Biochemist: Which surface does this antibody Fv cover on its target, a C2 domain containing protein from Trichomonas vaginalis?

Target: MSKLQVVVMEARGVPKVDVVGWSDPYVQVKVNDGKVVETKVRKNEKNPVWDKRFQFNATSKDTLHLRLMDKDAISKDDPIGEIVIPLGSFKVGEFQCAWFPVKLYPDVKPDKTPCQIRLLIELLP

Starting Fv: VH: EVQLVESGGGLVQPGGSLRLSCAASGLSVKKNWMSWVRQAPGKGLEWVSVFDVSRGNTNADSVKGRFTISRDNSKNTLYLQMNSLRAEDTAVYYCAREGSYYSMDVWGQGTTVTVSS VL: DIQMTQSPSSLSASVGDRVTITCRASQSIIGLLNWYQQKPGKAPKLLIYAASKLQSGVPSRFSGSGSGTDFTLTISSLQPEDFAIYYCQETNIFTRKSTFGPGTKVDIK

Here is the predicted structure of the unmutated complex.
Amino acid sequence: MSKLQVVVMEARGVPKVDVVGWSDPYVQVKVNDGKVVETKVRKNEKNPVWDKRFQFNATSKDTLHLRLMDKDAISKDDPIGEIVIPLGSFKVGEFQCAWFPVKLYPDVKPDKTPCQIRLLIELLP
Amino acid sequence: EVQLVESGGGLVQPGGSLRLSCAASGLSVKKNWMSWVRQAPGKGLEWVSVFDVSRGNTNADSVKGRFTISRDNSKNTLYLQMNSLRAEDTAVYYCAREGSYYSMDVWGQGTTVTVSS
Amino acid sequence: DIQMTQSPSSLSASVGDRVTITCRASQSIIGLLNWYQQKPGKAPKLLIYAASKLQSGVPSRFSGSGSGTDFTLTISSLQPEDFAIYYCQETNIFTRKSTFGPGTKVDIK
């Protein structure tokens, strides 16, 4: 049974979604429609660092989903964008550490710096 | 009852310009990723352009510098401005919604552009 | 840039046959591979997304598989309404550019 390790390291270029200051970003992670796990919230940060490791049971048929969120103290949290990565793109024992572009939701005002999340992704035996 | 309805096609001379419209109902152009895809007579599908706020809009190399995708959120309408048209731009042009998986799960019925002298 | 090919370019098959269509990328992709059906005079219809996931409302006789450079669409028991052209499509998540395969025409004998 294959295991998937994901390290959500950091983001850059996180758009402002609040009227005052920077966003309070955190990342939701799931495999397919499975249980959602989350990083901690980094308050008022354009370039947050989380360095959070997650482990999943997963197969090459599965898809990794990440959703970048802004924590809102009063209302529902605002979605910023998402990253969708098919696991069939990886061989067992192969890892990738890279800046992945965030597909911003179309009603989000982008920052001048492209919004990206740095991820380490590895399938294990 | 989600619908995309393209309009604005027609006959145009080489070097001319044309603006296509895609009116949406049952979905919001402001909240959805939108794309244009074309199909020349008797040929396959060719991706043309996507509206993507994160990096500016992206175009296929075949139309780069000539076509511009845009939207008017108040009219719930997507546009494709086509300039410097060439005979090889002759096609049916489809508007489509692009989902999270970059798949096009809603399509219009298309509008025909013919570039001929 | 990634080039996509499909095999065969066309085929004829009988109702009830198992049909397999192949899509090949010129290099391994970290991308999302989708399959579409297009009937004459109609817009394309999404069948399979993310290589293997069945779109809502699509019959279970359609399935997708593959990874890396080689992908397949399978119709387990061909029906008369499956006469169409089938296209694969990939999107490179880093460039946002999409590429369609050239299509496979399926004729019912």

Structural biologist: It covers strands bearing His65, Glu82, Val84 and Phe100, and the loop from Lys103 to Asp107. Antibody residues carry HC or LC, for heavy or light chain, and unlabelled residues are the target's. Numbering is sequential along each chain. All structures and outcomes here are computed, so experiments might disagree.

Biochemist: What does HC Y102F with LC F94W/R96L do?

Structural biologist: HC Tyr102 and LC Arg96 lie against Lys103, and LC Phe94 against Phe100 and Pro101. Predicted affinity falls sharply. No reliable pose emerges, so contacts cannot explain why.

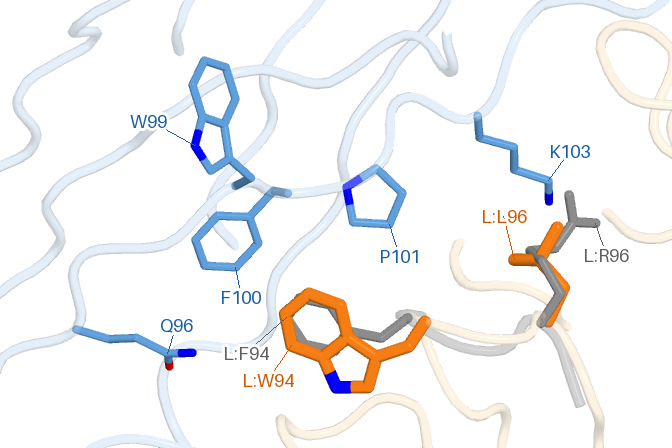
LC F94W/R96L overlaid on the parent pose, with old side chains gray, new ones orange, and target residues including Phe100 and Lys103 blue. Throughout, dashed lines are the polar contacts of just the one model drawn; a bond that most other predictions lack is treated as absent in the text.

Biochemist: And HC K30D/V53S/E98G/Y101L?

Structural biologist: HC Lys30 contacts Asp107, HC Val53 grazes that loop, HC Glu98 forms a salt bridge with Lys103, and HC Tyr101 hydrogen-bonds to His65. The set is predicted to be strongly deleterious. The antibody sits differently, with HC Leu101 on Cys97 and the other new residues lacking stable contacts. Losing polar anchors may be responsible.

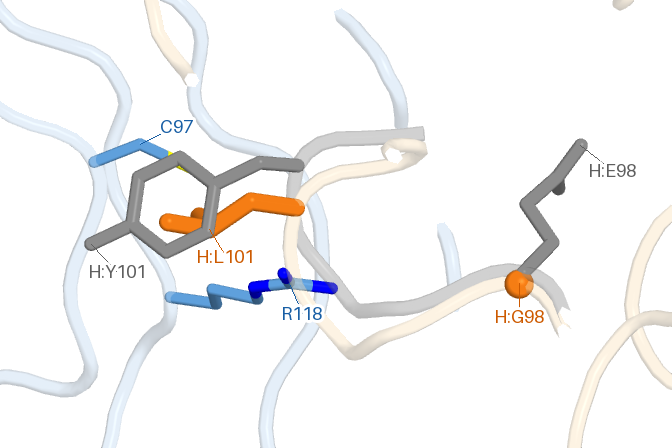
HC E98G/Y101L with target Cys97 and Arg118, the parent overlaid on the new pose.

Biochemist: What about HC S28T/S54N?

Structural biologist: HC Ser28 has no lasting contact, while HC Ser54 rests on Leu104. Predicted affinity rises, and this becomes the parent sequence. HC Asn54 hydrogen-bonds to the backbones of Val102 and Cys115 and lies against Leu104, Pro114 and Cys115; HC Thr28 remains unengaged. The longer amide plausibly reaches backbone that serine cannot, though neither mutation is isolated. Elsewhere, LC Gly68 gains a backbone hydrogen bond to Gly88, and LC Lys53 loses its bond to Asn32.

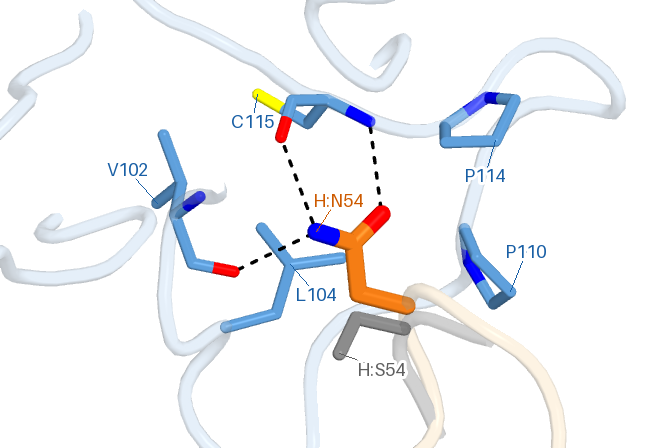
HC S54N with target Val102, Leu104, Pro114 and Cys115.

Biochemist: How does HC Y101M with LC F94L fare?

Structural biologist: HC Tyr101 touches His65 and Val84; LC Phe94 touches Phe100 and Pro101. Predicted affinity falls steeply, with no dependable pose. Flexible aliphatic chains may replace these rings poorly.

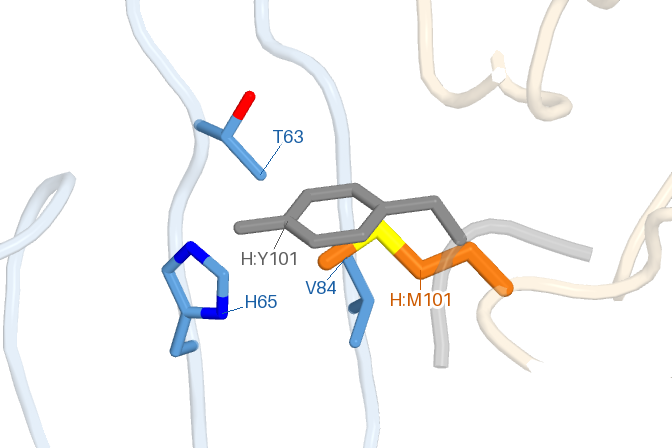
HC Y101M with target Thr63, His65 and Val84.

Biochemist: And HC Y101S with LC I29F/I30V?

Structural biologist: HC Tyr101 bonds to His65. LC Ile29 bonds to Ser89 through its backbone, and LC Ile30 leans on that serine. This is predicted to be highly deleterious. The placement is uncertain, but HC Ser101 is probably too short to reach His65.

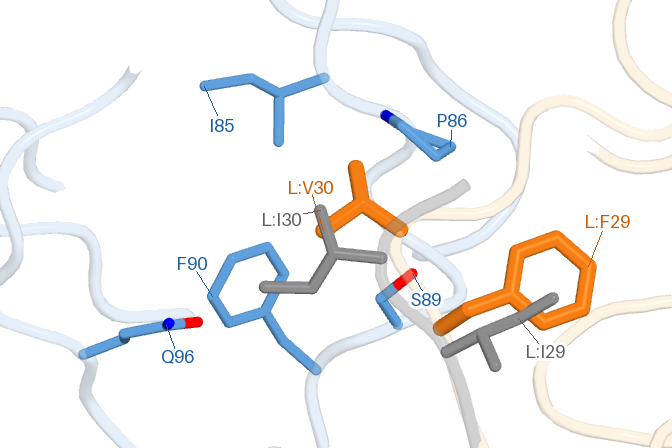
LC I29F/I30V on the parent pose, with target Pro86 and Ser89.

Biochemist: What happens with HC W33A/G99K and LC L32I?

Structural biologist: HC Trp33 spans Glu82 and Lys103 through Pro106, the HC Gly99 backbone bonds to Lys103, and LC Leu32 covers Val84 and Pro86. Predicted affinity falls greatly, leaving no trustworthy pose. Removing the broad indole is one likely cause.

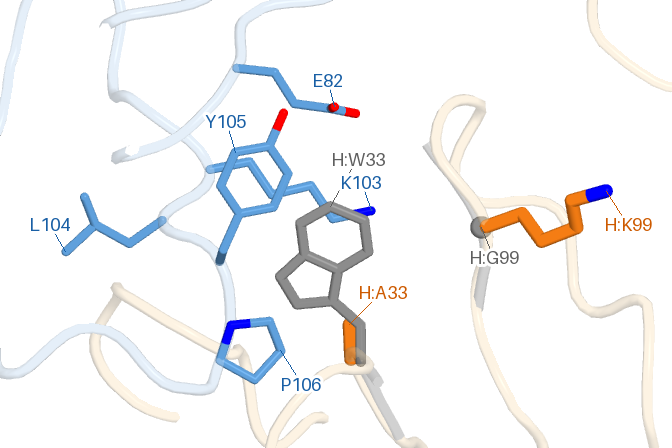
HC W33A/G99K on the parent pose, with target Glu82 and Lys103 through Pro106.

Biochemist: And HC Y102G with LC I30V?

Structural biologist: HC Tyr102 meets Lys103, and LC Ile30 meets Ser89. The pair is predicted to be severely deleterious. New contacts are unclear, though glycine may both uncover Lys103 and loosen the antibody loop.

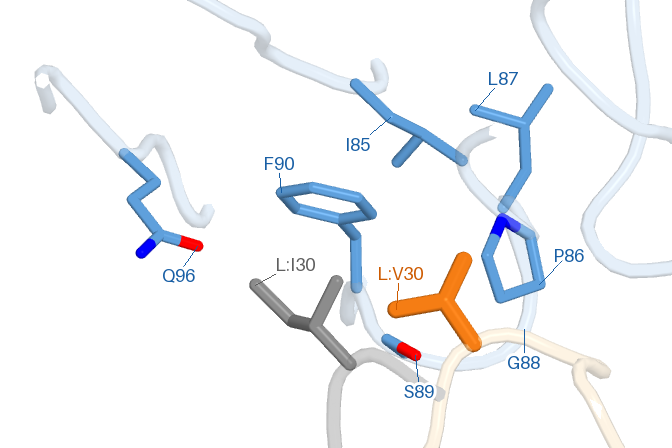
LC I30V on the parent pose, with target Pro86 and Ser89.

Biochemist: What about HC E98Y/S100T/Y101W with LC L32R?

Structural biologist: The original HC residues bond to Lys103, Glu82 and His65 respectively, while LC Leu32 covers Val84 and Pro86. Predicted affinity falls a long way, without a settled pose. Losing a salt bridge and putting charge on a nonpolar patch could both contribute.

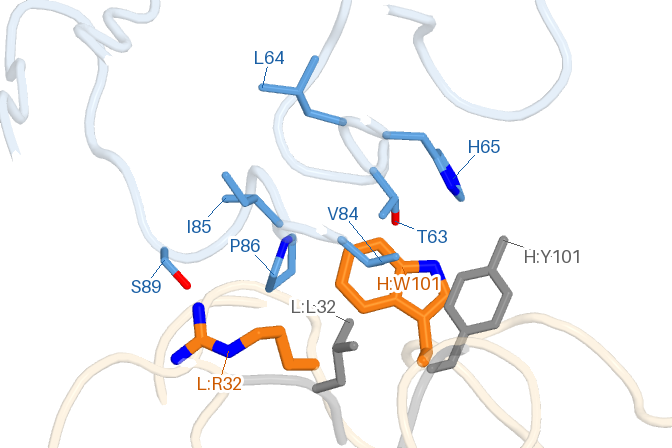
HC Y101W and LC L32R on the parent pose, with target His65, Val84 and Pro86.

Biochemist: And HC Y102F with LC F94M?

Structural biologist: HC Tyr102 sits against Lys103, LC Phe94 against Phe100 and Pro101. The variant is predicted to be strongly deleterious. Its geometry is unresolved, but methionine may lack the flat face that Phe100 and Pro101 favor.

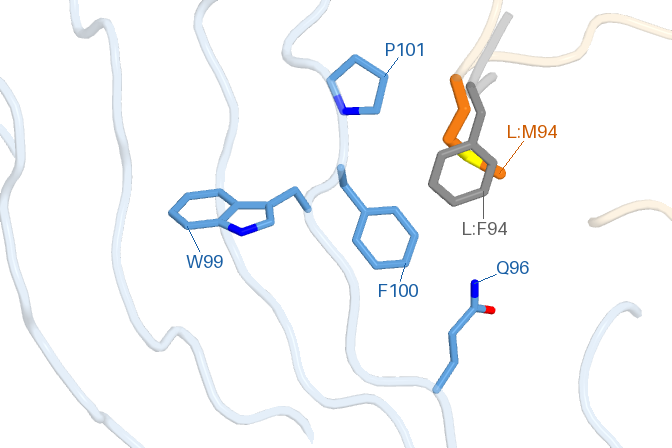
LC F94M on the parent pose, with target Phe100 and Pro101.

Biochemist: How about HC K30R/Y101Q/Y102L with LC F94M?

Structural biologist: In order, the old residues contact Asp107, His65, Lys103 and Phe100. Predicted affinity falls heavily, and no clear pose forms. Three aromatic rings disappear together, probably removing too much packing.

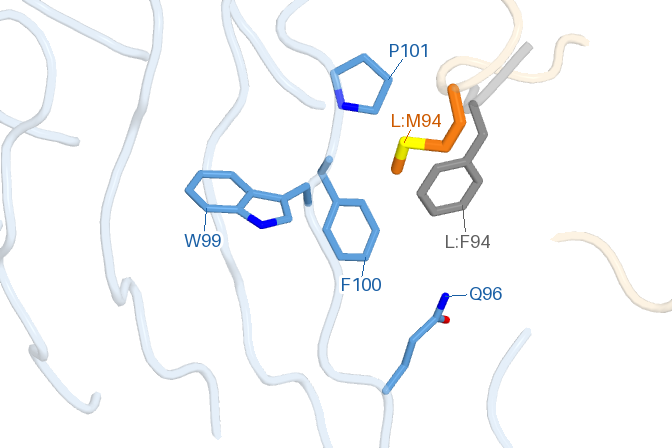
LC F94M on the parent pose, with target Trp99, Phe100 and Pro101.

Biochemist: And LC I30V/F94K?

Structural biologist: LC Ile30 touches Ser89, and LC Phe94 touches Phe100 and Pro101. There is a large fall in predicted affinity. The arrangement is uncertain, but lysine seems ill suited to those hydrophobic rings.

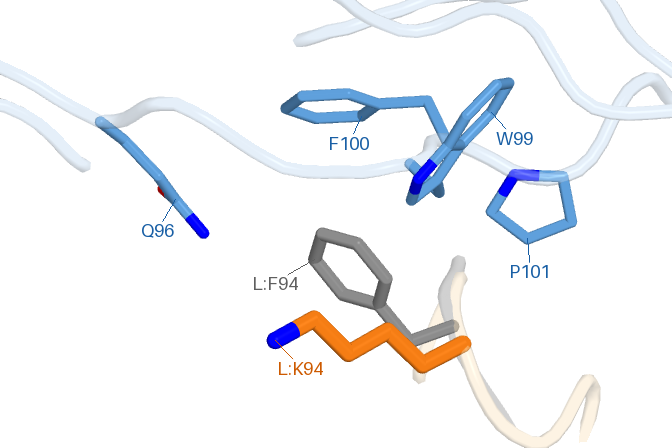
LC F94K on the parent pose, with target Phe100 and Pro101.

Biochemist: What does HC V53T with LC S28D/G31T/I93L do?

Structural biologist: HC Val53 now rests on Leu104, Pro106 and Pro110. LC Ser28 and LC Gly31 brush Ser89, and LC Ile93 meets Phe100. The combination is predicted to be very deleterious. Without a credible pose, the cause stays open.

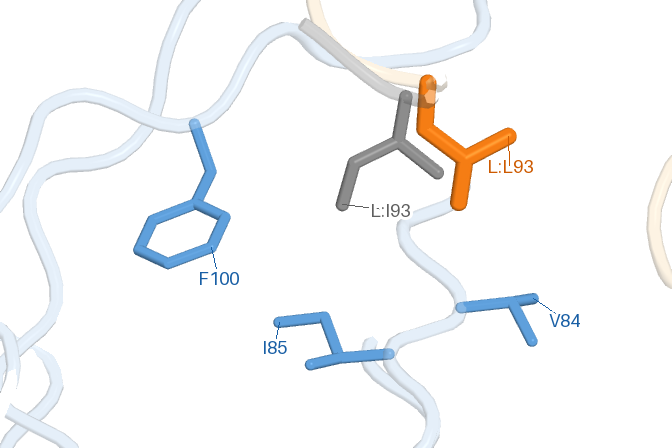
LC I93L on the parent pose, with target Val84, Ile85 and Phe100.

Biochemist: And HC N54R with LC F94L?

Structural biologist: HC Asn54 bonds to the Val102 and Cys115 backbones; LC Phe94 covers Phe100 and Pro101. Predicted affinity falls sharply, with no reliable placement. Arginine may be too bulky, or the missing ring may matter more.

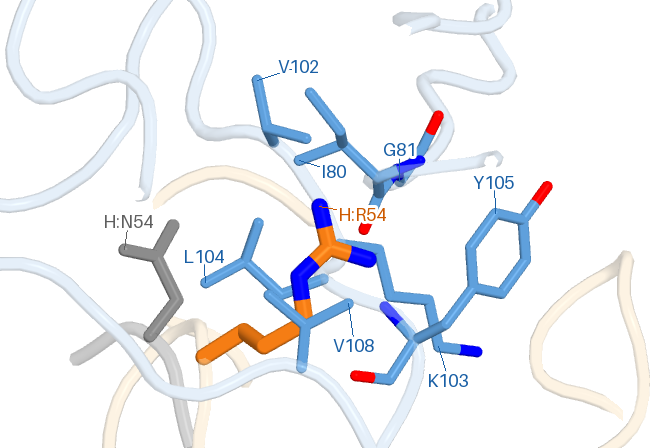
HC N54R on the parent pose, with target Val102 and Leu104.

Biochemist: What about HC N54D with LC I29H/I30V?

Structural biologist: HC Asn54 makes those same backbone bonds, and both LC isoleucines contact Ser89. This is predicted to be highly deleterious, and the pose is doubtful. Aspartate cannot donate hydrogen bonds as asparagine does, but the LC mutations could equally be responsible.

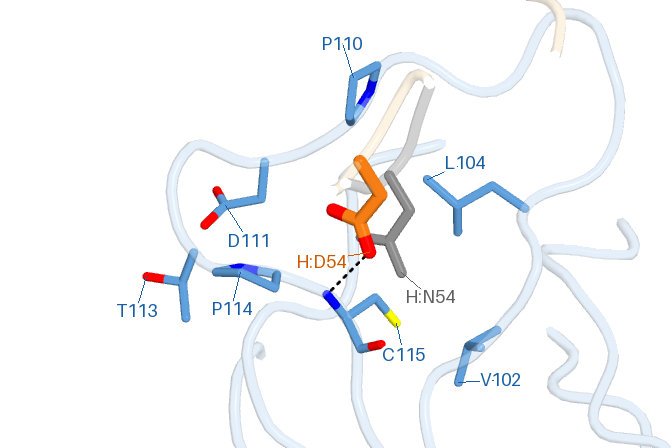
HC N54D with target Val102, Pro114 and Cys115.

Biochemist: And HC V53T with LC L32F/R96F?

Structural biologist: HC Val53 touches Leu104, Pro106 and Pro110, LC Leu32 covers Val84 and Pro86, and LC Arg96 holds its positive charge near Lys103. The variant is predicted to be beneficial and becomes the parent sequence. LC Phe32 additionally reaches Thr63 and Ile85, LC Phe96 lies against Pro101 and Lys103, and HC Thr53 keeps Pro106. LC Ile93 gains Ile85, while LC contacts with Gly88 and the HC Gly99 bond to Lys103 disappear. Broader packing and relief of charge repulsion probably outweigh those losses.

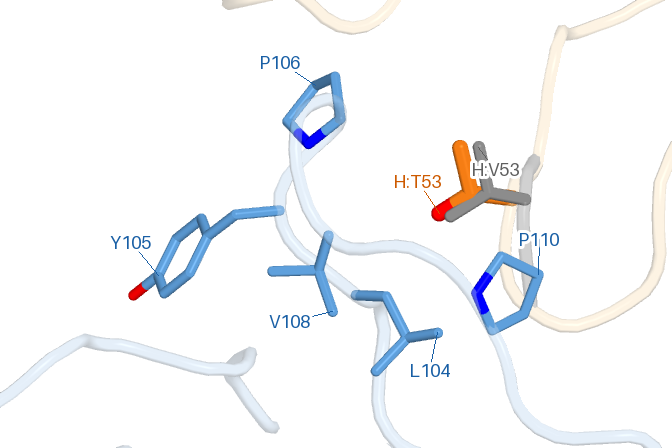
HC V53T with target Leu104, Pro106 and Pro110.

Biochemist: How does HC V29P/K30R/T58I/Y102F fare?

Structural biologist: HC Val29 grazes Pro106, HC Lys30 shares a backbone hydrogen bond with Asp107, HC Thr58 has no stable contact, and HC Tyr102 meets Lys103. Predicted affinity rises, and these mutations are kept. HC Arg30 forms a salt bridge with Asp107 and lies against Pro79 and Tyr105. HC Pro29 skims Asp107, HC Ile58 stays unengaged, and HC Phe102 retains Lys103. Nearby, HC Lys31 gains a salt bridge to Glu82 and contact with Tyr105, and HC Thr53 bonds to the Leu104 backbone. Better charge pairing may explain the gain, though no mutation is isolated.

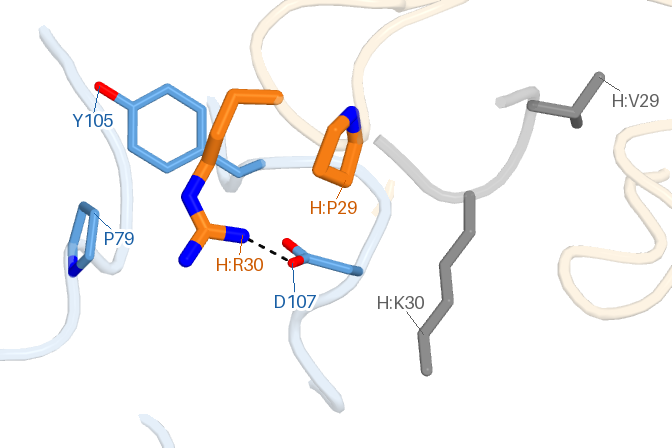
HC V29P/K30R with target Pro79, Tyr105 and Asp107, the parent overlaid on the new pose.

Biochemist: Which design is best overall?

Structural biologist: That one, with predicted affinity far above the start. It carries HC S28T/V29P/K30R/V53T/S54N/T58I/Y102F and LC L32F/R96F.

Final Fv: VH: EVQLVESGGGLVQPGGSLRLSCAASGLTPRKNWMSWVRQAPGKGLEWVSVFDTNRGNINADSVKGRFTISRDNSKNTLYLQMNSLRAEDTAVYYCAREGSYFSMDVWGQGTTVTVSS VL: DIQMTQSPSSLSASVGDRVTITCRASQSIIGFLNWYQQKPGKAPKLLIYAASKLQSGVPSRFSGSGSGTDFTLTISSLQPEDFAIYYCQETNIFTFKSTFGPGTKVDIK

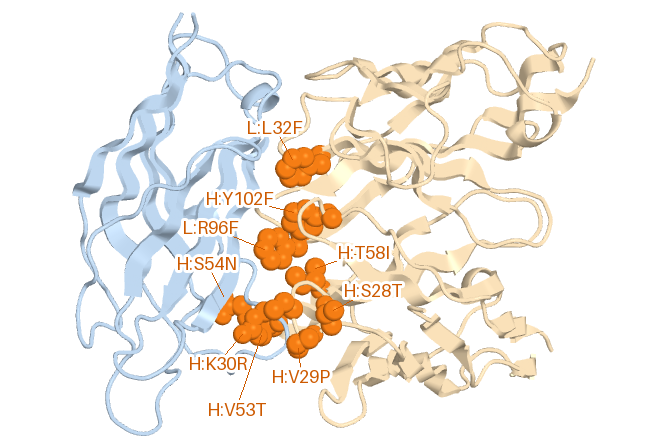
The final complex, target pale blue and binder pale orange, with side chains that differ from the start as orange spheres.

Biochemist: What does this target want from a binder?

Structural biologist: The predictions favor aromatic cover: HC Trp33 across the Lys103 loop, HC Tyr101 at His65 and Val84, LC Phe32 over Val84 through Pro86, and LC Phe94 on Phe100 and Pro101. Around Lys103, they favor acidic HC Glu98 and rings at HC 102 and LC 96. Basic HC Arg30 and HC Lys31 pair with Asp107 and Glu82, while compact, polar HC Thr53 and HC Asn54 bond to target backbone.

They argue against positive charge beside Lys103 and against stripping interface rings. Every variant replacing HC Tyr101 or LC Phe94, or carrying LC I30V, has much lower predicted affinity. Those mutations always come with others, however, so the blame is tentative: HC V53T, HC K30R and HC Y102F each appear in both losing and winning combinations.